# Mutations at the interface between a nanobody and the toxin RelE

One isoleucine stands out in the binding site on the addiction module toxin RelE from an unclassified Helicobacter. Set in a strand, it offers a binder both a hydrophobic side chain to pack against and a backbone available for hydrogen bonding. The binder examined here is a nanobody (VHH) of 123 residues. Nothing was measured experimentally: all structures and binding effects are computational predictions.

Target sequence: MSLNPDLVAKFFEIIELMDRINSANLGMPYTKSLNNGLFEIRLKAKSGIARSVFCYFEKNSIVILHTFVKKSQKTPIKDINICIQRKKDLLNEK

Starting nanobody: QVQLVESGGGLVQAGGSLRLSCAASGATRRFNAMTWFRQAPGKEREFVAAVIVRADLATYLPSVKGRFTISRDNAKNTVYLQMSSLKPEDTAVYYCGGSYSVSALRPSSVDYWGQGTQVTVSS

Numbering runs sequentially along each chain and follows no antibody scheme. The isoleucine is target Ile64, whose backbone bonds to nanobody Asn32 and Arg54 while nanobody Ile52 and Val102 pack against it. Nearby target helices present Phe11, Phe12, Ile15 and Asp19, as well as Arg86, Asp89 and Leu90, followed by Glu93 in a loop. Each trial mutates the working design, meaning the best nanobody so far.

## Trial 1: p.Arg29Lys, p.Arg30Leu and p.Arg54His

In CDR1, Arg29 forms a salt bridge with target Glu93, and Arg30 pairs with target Glu58 while resting on Phe57. In CDR2, Arg54 bonds to the target Ile64 backbone and contacts Leu65. Replacing all three is predicted to be strongly deleterious. Lys29 still meets target Glu93, Leu30 only grazes it, and His54 lies against target Leu65 and Arg86. The lost salt bridges and backbone bond may all contribute.

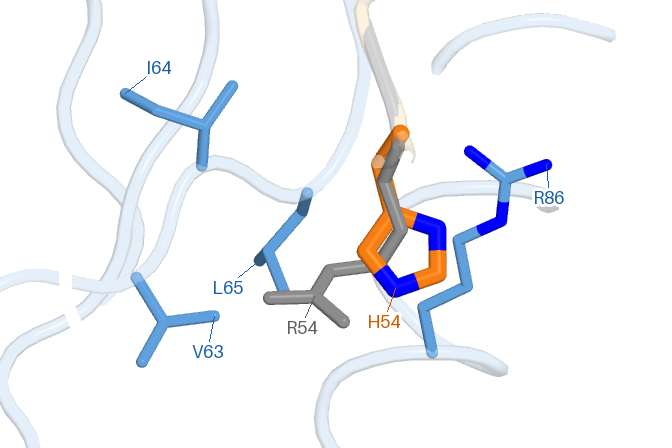
The p.Arg54His site with target Val63, Ile64, Leu65 and Arg86, showing the old side chain in gray, the new one in orange and target residues in blue. These views use one predicted model apiece and draw its polar contacts as dashes; some don't hold up in repeat predictions, and the text doesn't count them.

## Trial 2: p.Asp56Asn, p.Tyr100Val and p.Arg106Ile

Asp56 in CDR2 brushes target Ser2; in CDR3, Tyr100 brushes target Ile62 and Arg106 has no stable partner. The combination is predicted to be deleterious. None of the new residues holds a contact, and nanobody Arg54 loses its bond to target Ile64, suggesting an indirect cost.

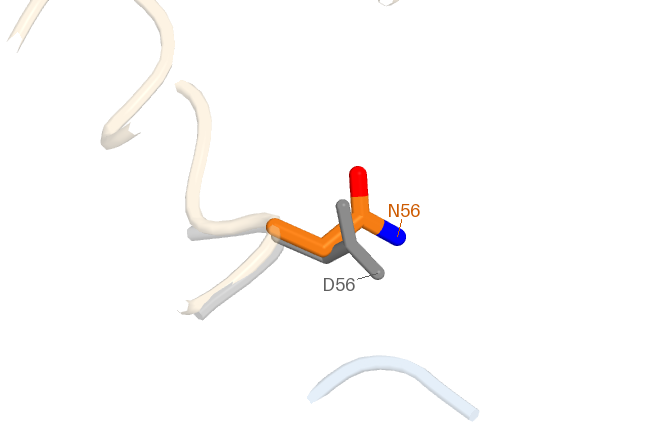
The p.Asp56Asn site, with no target residue near enough to draw.

## Trial 3: p.Arg30Tyr

Besides contacting target Phe57 and Glu58, Arg30 sits near the like charge of target Lys94. Tyrosine here is predicted to be neutral and is not retained. It packs against target Phe57, Leu90 and Glu93, hydrogen bonding to Glu93 and the Leu90 backbone. Nanobody Arg29 also gains a bond to the target Asp89 backbone, and Arg106 pairs with target Asp19. These gains may simply offset the lost Glu58 salt bridge.

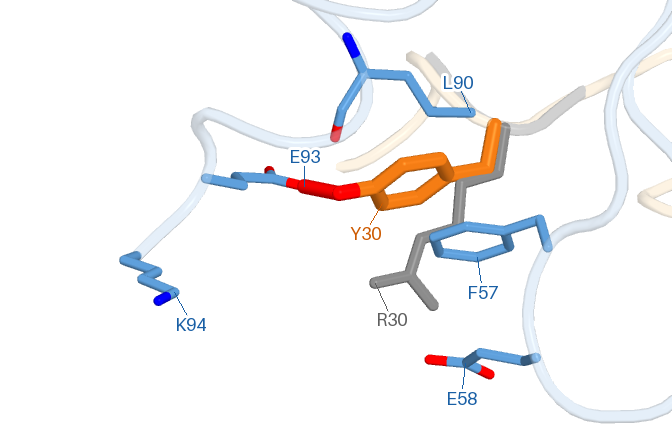
The p.Arg30Tyr site among target Phe57, Glu58, Leu90, Glu93 and Lys94.

## Trial 4: p.Arg30Leu, p.Asn32Ser and p.Ile52Val

Arg30 changes alongside CDR1 Asn32, which bonds to the backbone of target Ile62 and Ile64, and CDR2 Ile52, which covers target Phe11, Phe12 and Ile64. The predicted effect is deleterious. Leu30 contacts target Phe57 and Leu90 without a salt bridge, Val52 keeps the same partners, and Ser32 bonds only to target Ile62. Serine may be too short to bridge the strand positions, although its effect is not isolated.

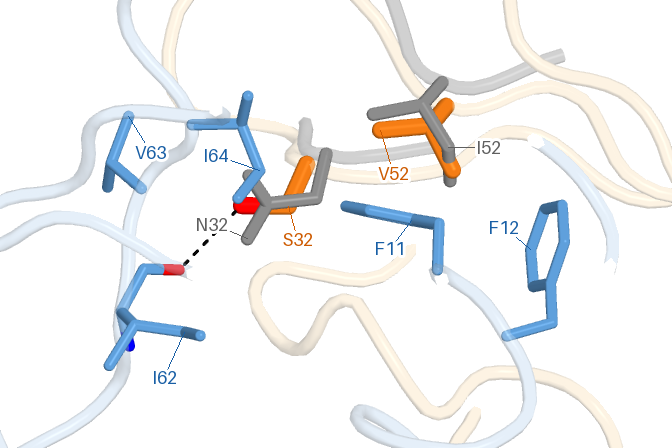
Mutations p.Ile52Val and p.Asn32Ser beside target Phe11, Phe12, Ile62 and Ile64.

## Trial 5: p.Tyr100Val

Tyr100, in glancing contact with target Ile62, now changes alone. The mutation is predicted to be neutral. Val100 skims target Ser61 and Ile62, while nanobody Arg106 pairs with target Asp19. The ring appears dispensable, so the cost in trial 2 probably comes from the other mutations or their combination.

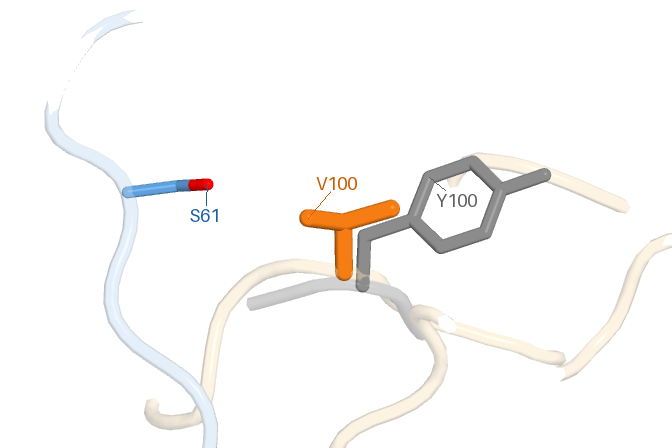
The p.Tyr100Val site near target Ser61.

## Trial 6: p.Arg54Phe

Arg54 combines a hydrogen bond to the target Ile64 backbone with packing against Leu65. Phenylalanine in its place is predicted to be strongly deleterious. Phe54 contacts target Val63, Ile64, Leu65 and Arg86, and its backbone bonds to Arg86, but the ring cannot supply the bond to Ile64. Nanobody Arg29 and Arg30 also lose their salt bridges. Broader packing seems a poor substitute for a polar anchor on the strand.

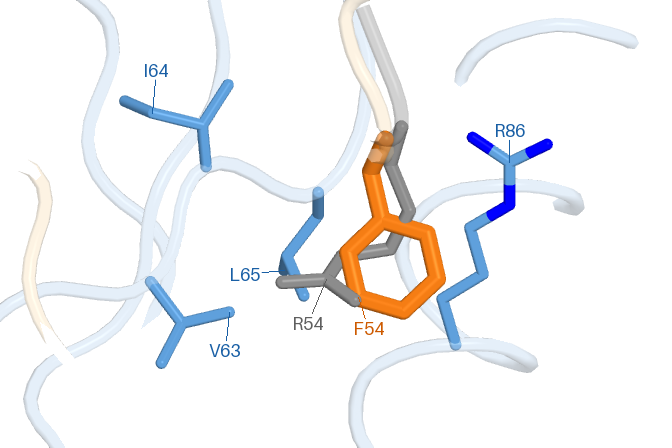
The p.Arg54Phe site with target Val63, Ile64, Leu65 and Arg86.

## Trial 7: p.Arg29His, p.Arg30Leu and p.Ile52Gly

These mutations replace the arginines paired with target Glu93 and Glu58, and the isoleucine over target Phe11, Phe12 and Ile64. Together they are predicted to be strongly deleterious. The nanobody cannot be placed reliably, so no contacts explain the result. Glycine plausibly removes hydrophobic packing and loosens CDR2.

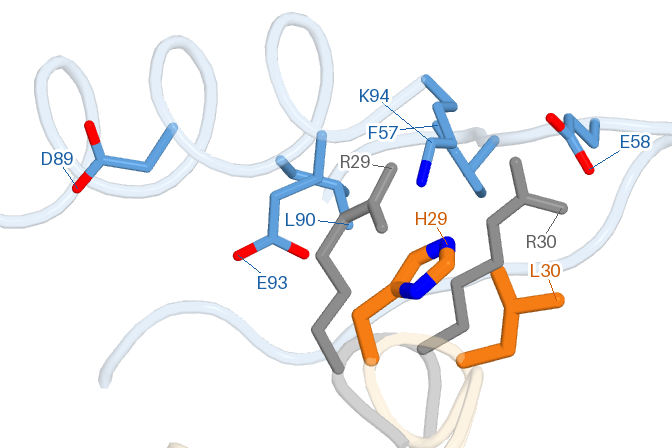
Mutations p.Arg29His and p.Arg30Leu with target Phe57, Glu58, Leu90 and Glu93.

## Trial 8: p.Arg29Leu

Arg29 lies against target Glu93 and pairs with its charge. Leucine is predicted to be beneficial, and it enters the working design. Leu29 packs against target Asp89, Leu90 and Glu93, and its backbone bonds to Glu93. Nanobody Ala27 and the Thr28 backbone also engage that glutamate, while Arg54 gains contact with target Arg86. A compact hydrophobic side chain probably lets CDR1 settle against the end of the helix, outweighing the salt bridge.

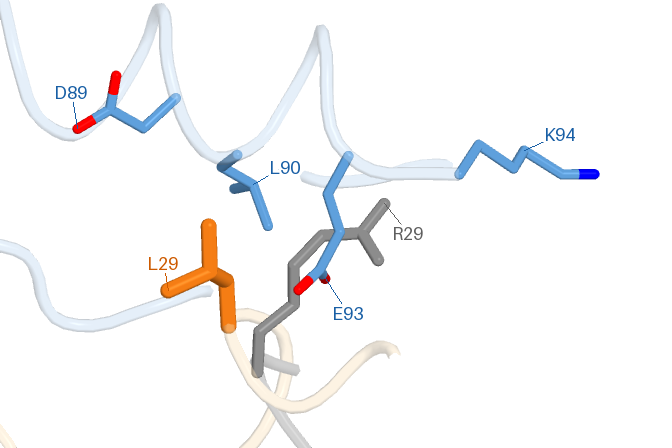
The p.Arg29Leu site beside target Asp89, Leu90, Glu93 and Lys94.

## Trial 9: p.Arg30Lys, p.Asn32Tyr and p.Asp56Asn

In the working design, Arg30 rests on target Phe57, Asn32 bonds to the target strand, and Asp56 grazes target Met1 and Ser2. This set is predicted to be strongly deleterious. Lys30 adds contact with target Leu90, Asn56 remains marginal, and Tyr32 packs against target Ile15, Ile62 and Ile64. Neither Tyr32 nor Arg54 bonds to the strand, suggesting that the bulky ring disrupts the polar pairing.

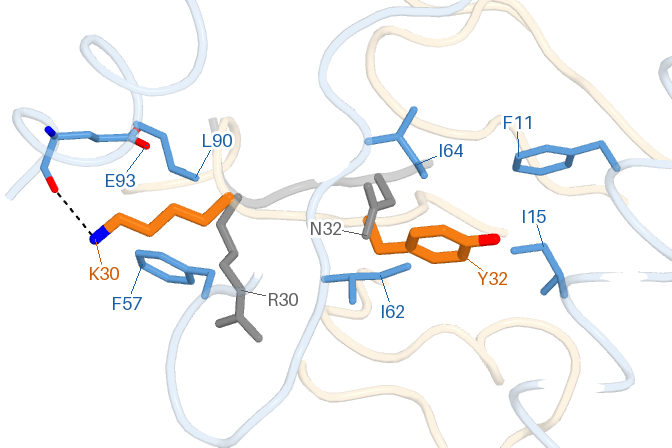
Mutations p.Arg30Lys and p.Asn32Tyr with target Ile15, Phe57, Ile62, Ile64 and Leu90.

## Trial 10: p.Phe31Leu, p.Ser101Arg and p.Leu105Ser

Phe31 in CDR1, and Ser101 and Leu105 in CDR3, have no persistent target contacts. Their joint replacement is predicted to be beneficial, and all three mutations are carried forward. Arg101 forms a salt bridge with target Asp19, whereas Leu31 and Ser105 remain unengaged. The charge pair is the visible candidate for the gain, but the other mutations could act through loop conformation.

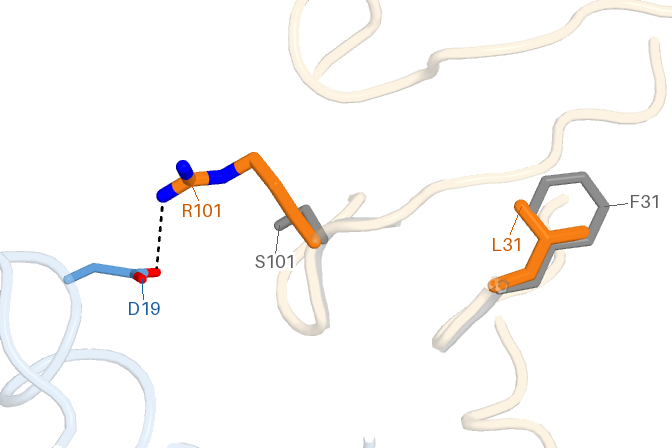
Mutations p.Ser101Arg and p.Phe31Leu, shown with target Asp19.

## Trial 11: p.Arg30Tyr, p.Asn32Phe and p.Arg101Lys

The outgoing residues engage target Phe57, the Ile62 and Ile64 backbone, and Asp19, respectively. A strongly deleterious effect is predicted. The nanobody shifts on the target: Tyr30 contacts target Phe57 and Leu90, Phe32 trades hydrogen bonds for packing, and Lys101 has no stable partner. Nanobody Ala27 and Thr28 release target Glu93. Since Tyr30 alone is neutral in the starting background, suspicion falls on the other two mutations.

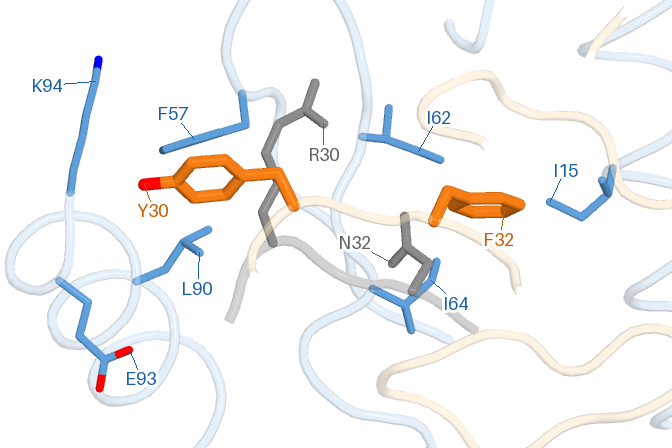
Mutations p.Arg30Tyr and p.Asn32Phe among target Ile15, Phe57, Ile62, Ile64 and Leu90.

## Trial 12: p.Arg30Thr

Arg30, lying against target Phe57, gives way to a short, branched residue. The change is predicted to be deleterious. Thr30 keeps that contact and the Arg54 backbone gains a bond to target Arg86, but nanobody Ala27 leaves target Glu93. A larger side chain, such as arginine or tyrosine, may support CDR1 better.

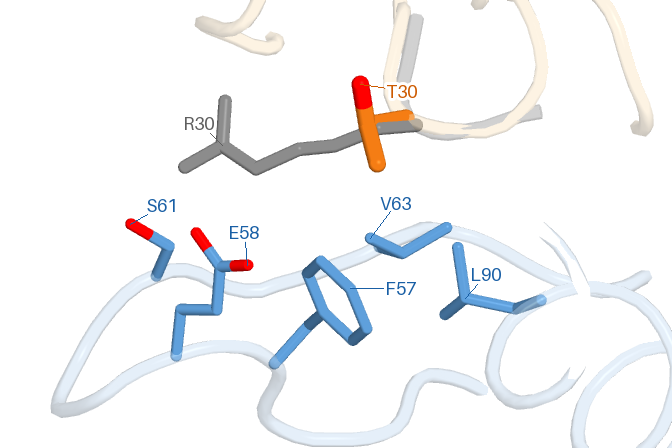
The p.Arg30Thr site with target Phe57, Glu58, Ser61, Val63 and Leu90.

## Trial 13: p.Leu29Pro, p.Arg54Lys and p.Leu57Asn

Leu29 contacts target Asp89, Leu90 and Glu93, Arg54 bonds to target Ile64, and CDR2 Leu57 covers target Leu3 and Phe11. The mutations are predicted to be strongly deleterious. Pro29 preserves the packing but, lacking an amide hydrogen, loses the backbone bond to target Glu93. Lys54 misses target Ile64, and Asn57 puts a polar group against target Phe11 and Phe12. Each could contribute.

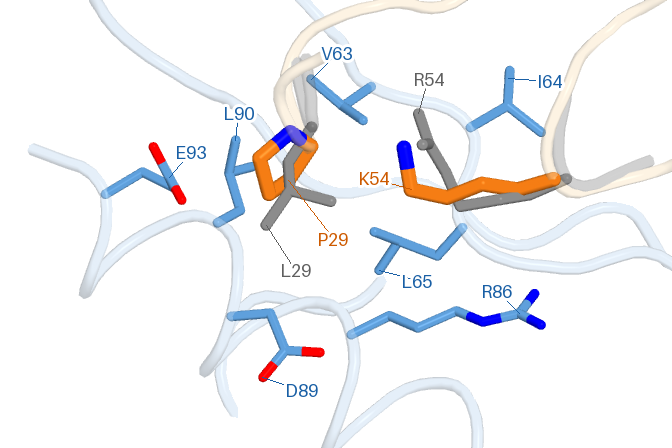
Mutations p.Arg54Lys and p.Leu29Pro with target Ile64, Leu65, Arg86, Asp89, Leu90 and Glu93.

## Trial 14: p.Ser109Asn

Ser109 in CDR3 makes no lasting contact with the target. Asparagine is predicted to be neutral, leaving the working design unchanged. Asn109 is equally unengaged, but target Asp19 exchanges its salt bridge with nanobody Arg101 for a hydrogen bond with Ser103. That salt bridge may therefore be replaceable.

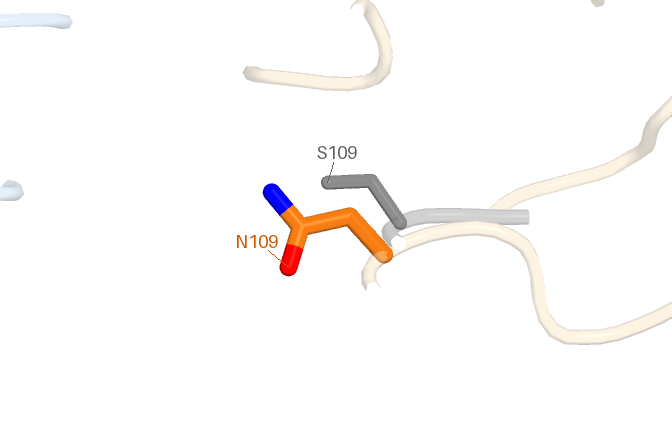
The p.Ser109Asn site, with no target residue within drawing distance.

## Trial 15: p.Asn32Tyr, p.Asp56Tyr and p.Arg101His

Asn32 bonds to the target strand, Asp56 skims the target's amino terminus, and Arg101 pairs with target Asp19. Changing them together is predicted to be strongly deleterious. Tyr32 again packs against target Ile15, Ile62 and Ile64 without the backbone bonds, Tyr56 grazes target Met1, and His101 holds no contact. The recurring pattern implicates an aromatic residue at nanobody position 32, although it is never tested alone.

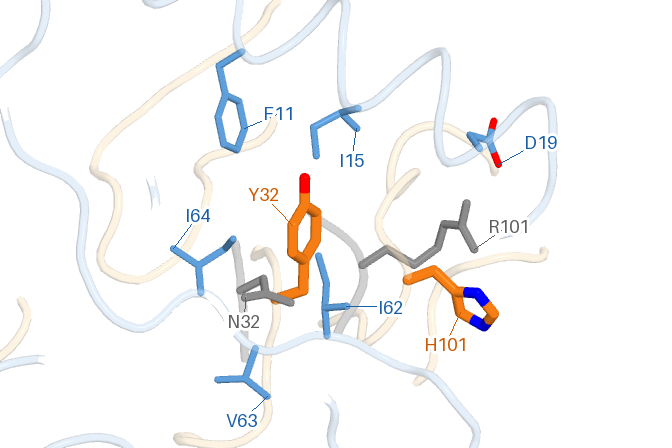
Mutations p.Asn32Tyr and p.Arg101His beside target Ile15, Asp19, Ile62 and Ile64.

## Trial 16: p.Ala55Tyr, p.Asp56Ala and p.Thr59Trp

Within CDR2, Ala55 lightly touches target Ile64 and Thr67, Asp56 brushes target Met1 and Ser2, and Thr59 rests on target Phe12. The predicted outcome is strongly deleterious. Tyr55 packs along the target's amino terminus and bonds to its backbone, Ala56 stays marginal, and Trp59 contacts target Phe12. Nanobody Ile52 loses target Phe12, and Leu57 leaves target Leu3 for Val8 and Phe12, so the large rings may displace existing packing.

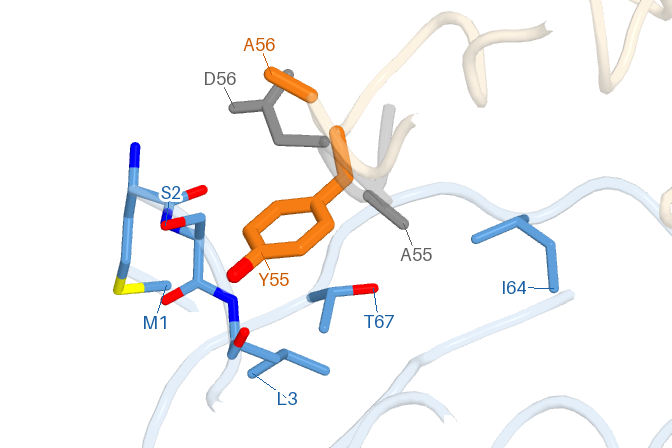
Mutations p.Ala55Tyr and p.Asp56Ala with target Met1, Ser2, Leu3, Ile64 and Thr67.

## Trial 17: p.Ala55Thr

Ala55, just within reach of target Ile64 and Thr67, is enlarged modestly. Threonine is predicted to be neutral and is not kept. It packs against target Thr67, nanobody Leu57 adds target Val8 and Thr67, and the Arg54 backbone bonds to target Arg86. There appears to be room here, though the contacts do not explain why filling it brings no gain.

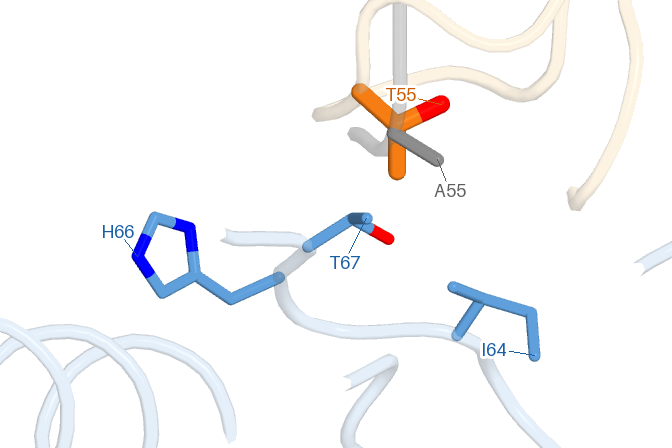
The p.Ala55Thr site near target Ile64, His66 and Thr67.

## Trial 18: p.Ala27His, p.Ala55His and p.Leu57Asp

Ala27 in CDR1 contacts target Glu93, Ala55 borders target Ile64 and Thr67, and Leu57 covers target Leu3 and Phe11. This combination is predicted to be deleterious. His27 keeps its partner, and His55 reaches target Leu3, Phe11 and Thr67. Asp57 bonds to the target Leu3 backbone and touches Val8 but leaves Phe11. Placing a carboxylate on this hydrophobic surface is a plausible cost.

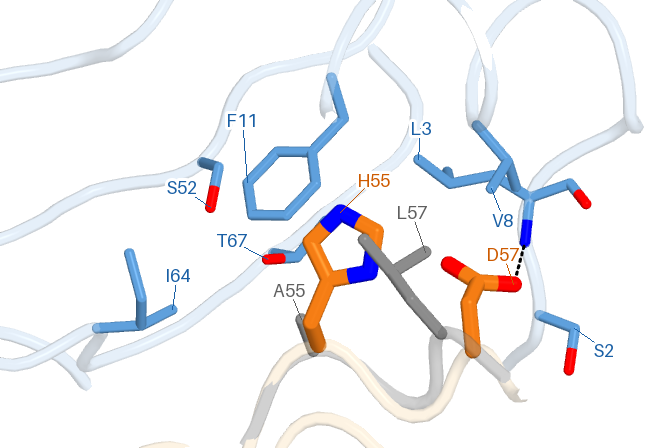
Mutations p.Leu57Asp and p.Ala55His among target Leu3, Val8, Phe11, Ile64 and Thr67.

## The design with p.Arg29Leu, p.Phe31Leu, p.Ser101Arg and p.Leu105Ser

The best design combines the mutations of trials 8 and 10. Relative to the start, they are predicted to be strongly beneficial, and the interface is modelled with confidence.

Final nanobody: QVQLVESGGGLVQAGGSLRLSCAASGATLRLNAMTWFRQAPGKEREFVAAVIVRADLATYLPSVKGRFTISRDNAKNTVYLQMSSLKPEDTAVYYCGGSYRVSASRPSSVDYWGQGTQVTVSS

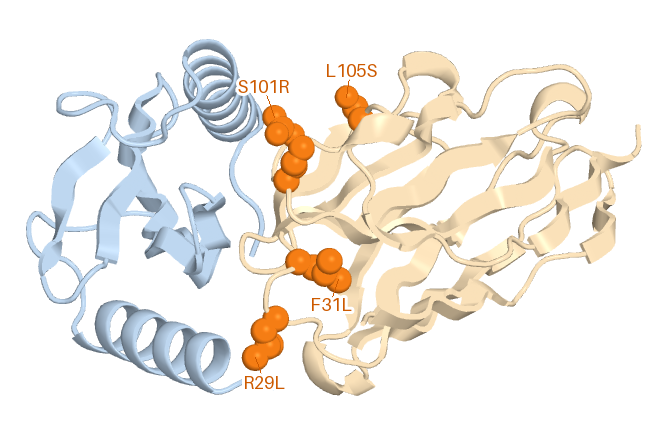
The final complex, with the target in pale blue, the nanobody in pale orange and side chains that differ from the start as orange spheres.

## What the predictions favor against RelE

At the centre of the site, the predictions favor polar side chains that hydrogen bond to the backbone of target Ile62 and Ile64. Nanobody Asn32 and Arg54 fill this role, and every variant replacing either is predicted to be deleterious, though only Arg54 is tested alone. Beside them, nanobody Ile52, Leu57 and Val102 supply aliphatic cover for target Leu3, Phe11, Phe12, Ile15 and Ile64, assisted by Thr59.

At the edges, the predictions favor leucine at nanobody position 29, with its backbone free to bond to target Glu93, and a large residue at position 30 against target Phe57. Target Asp19 appears to suit a polar partner in CDR3, such as Arg101, although that benefit is not isolated.

The changes to avoid in the nanobody are aromatic rings at positions 32 and 54 and threonine at 30. Combined mutations also argue against proline at 29, glycine at 52, polar residues at 57, and bulky rings at 55 and 59 together. Above all, the predictions favor keeping the hydrogen bonds to the target strand over exchanging them for additional packing.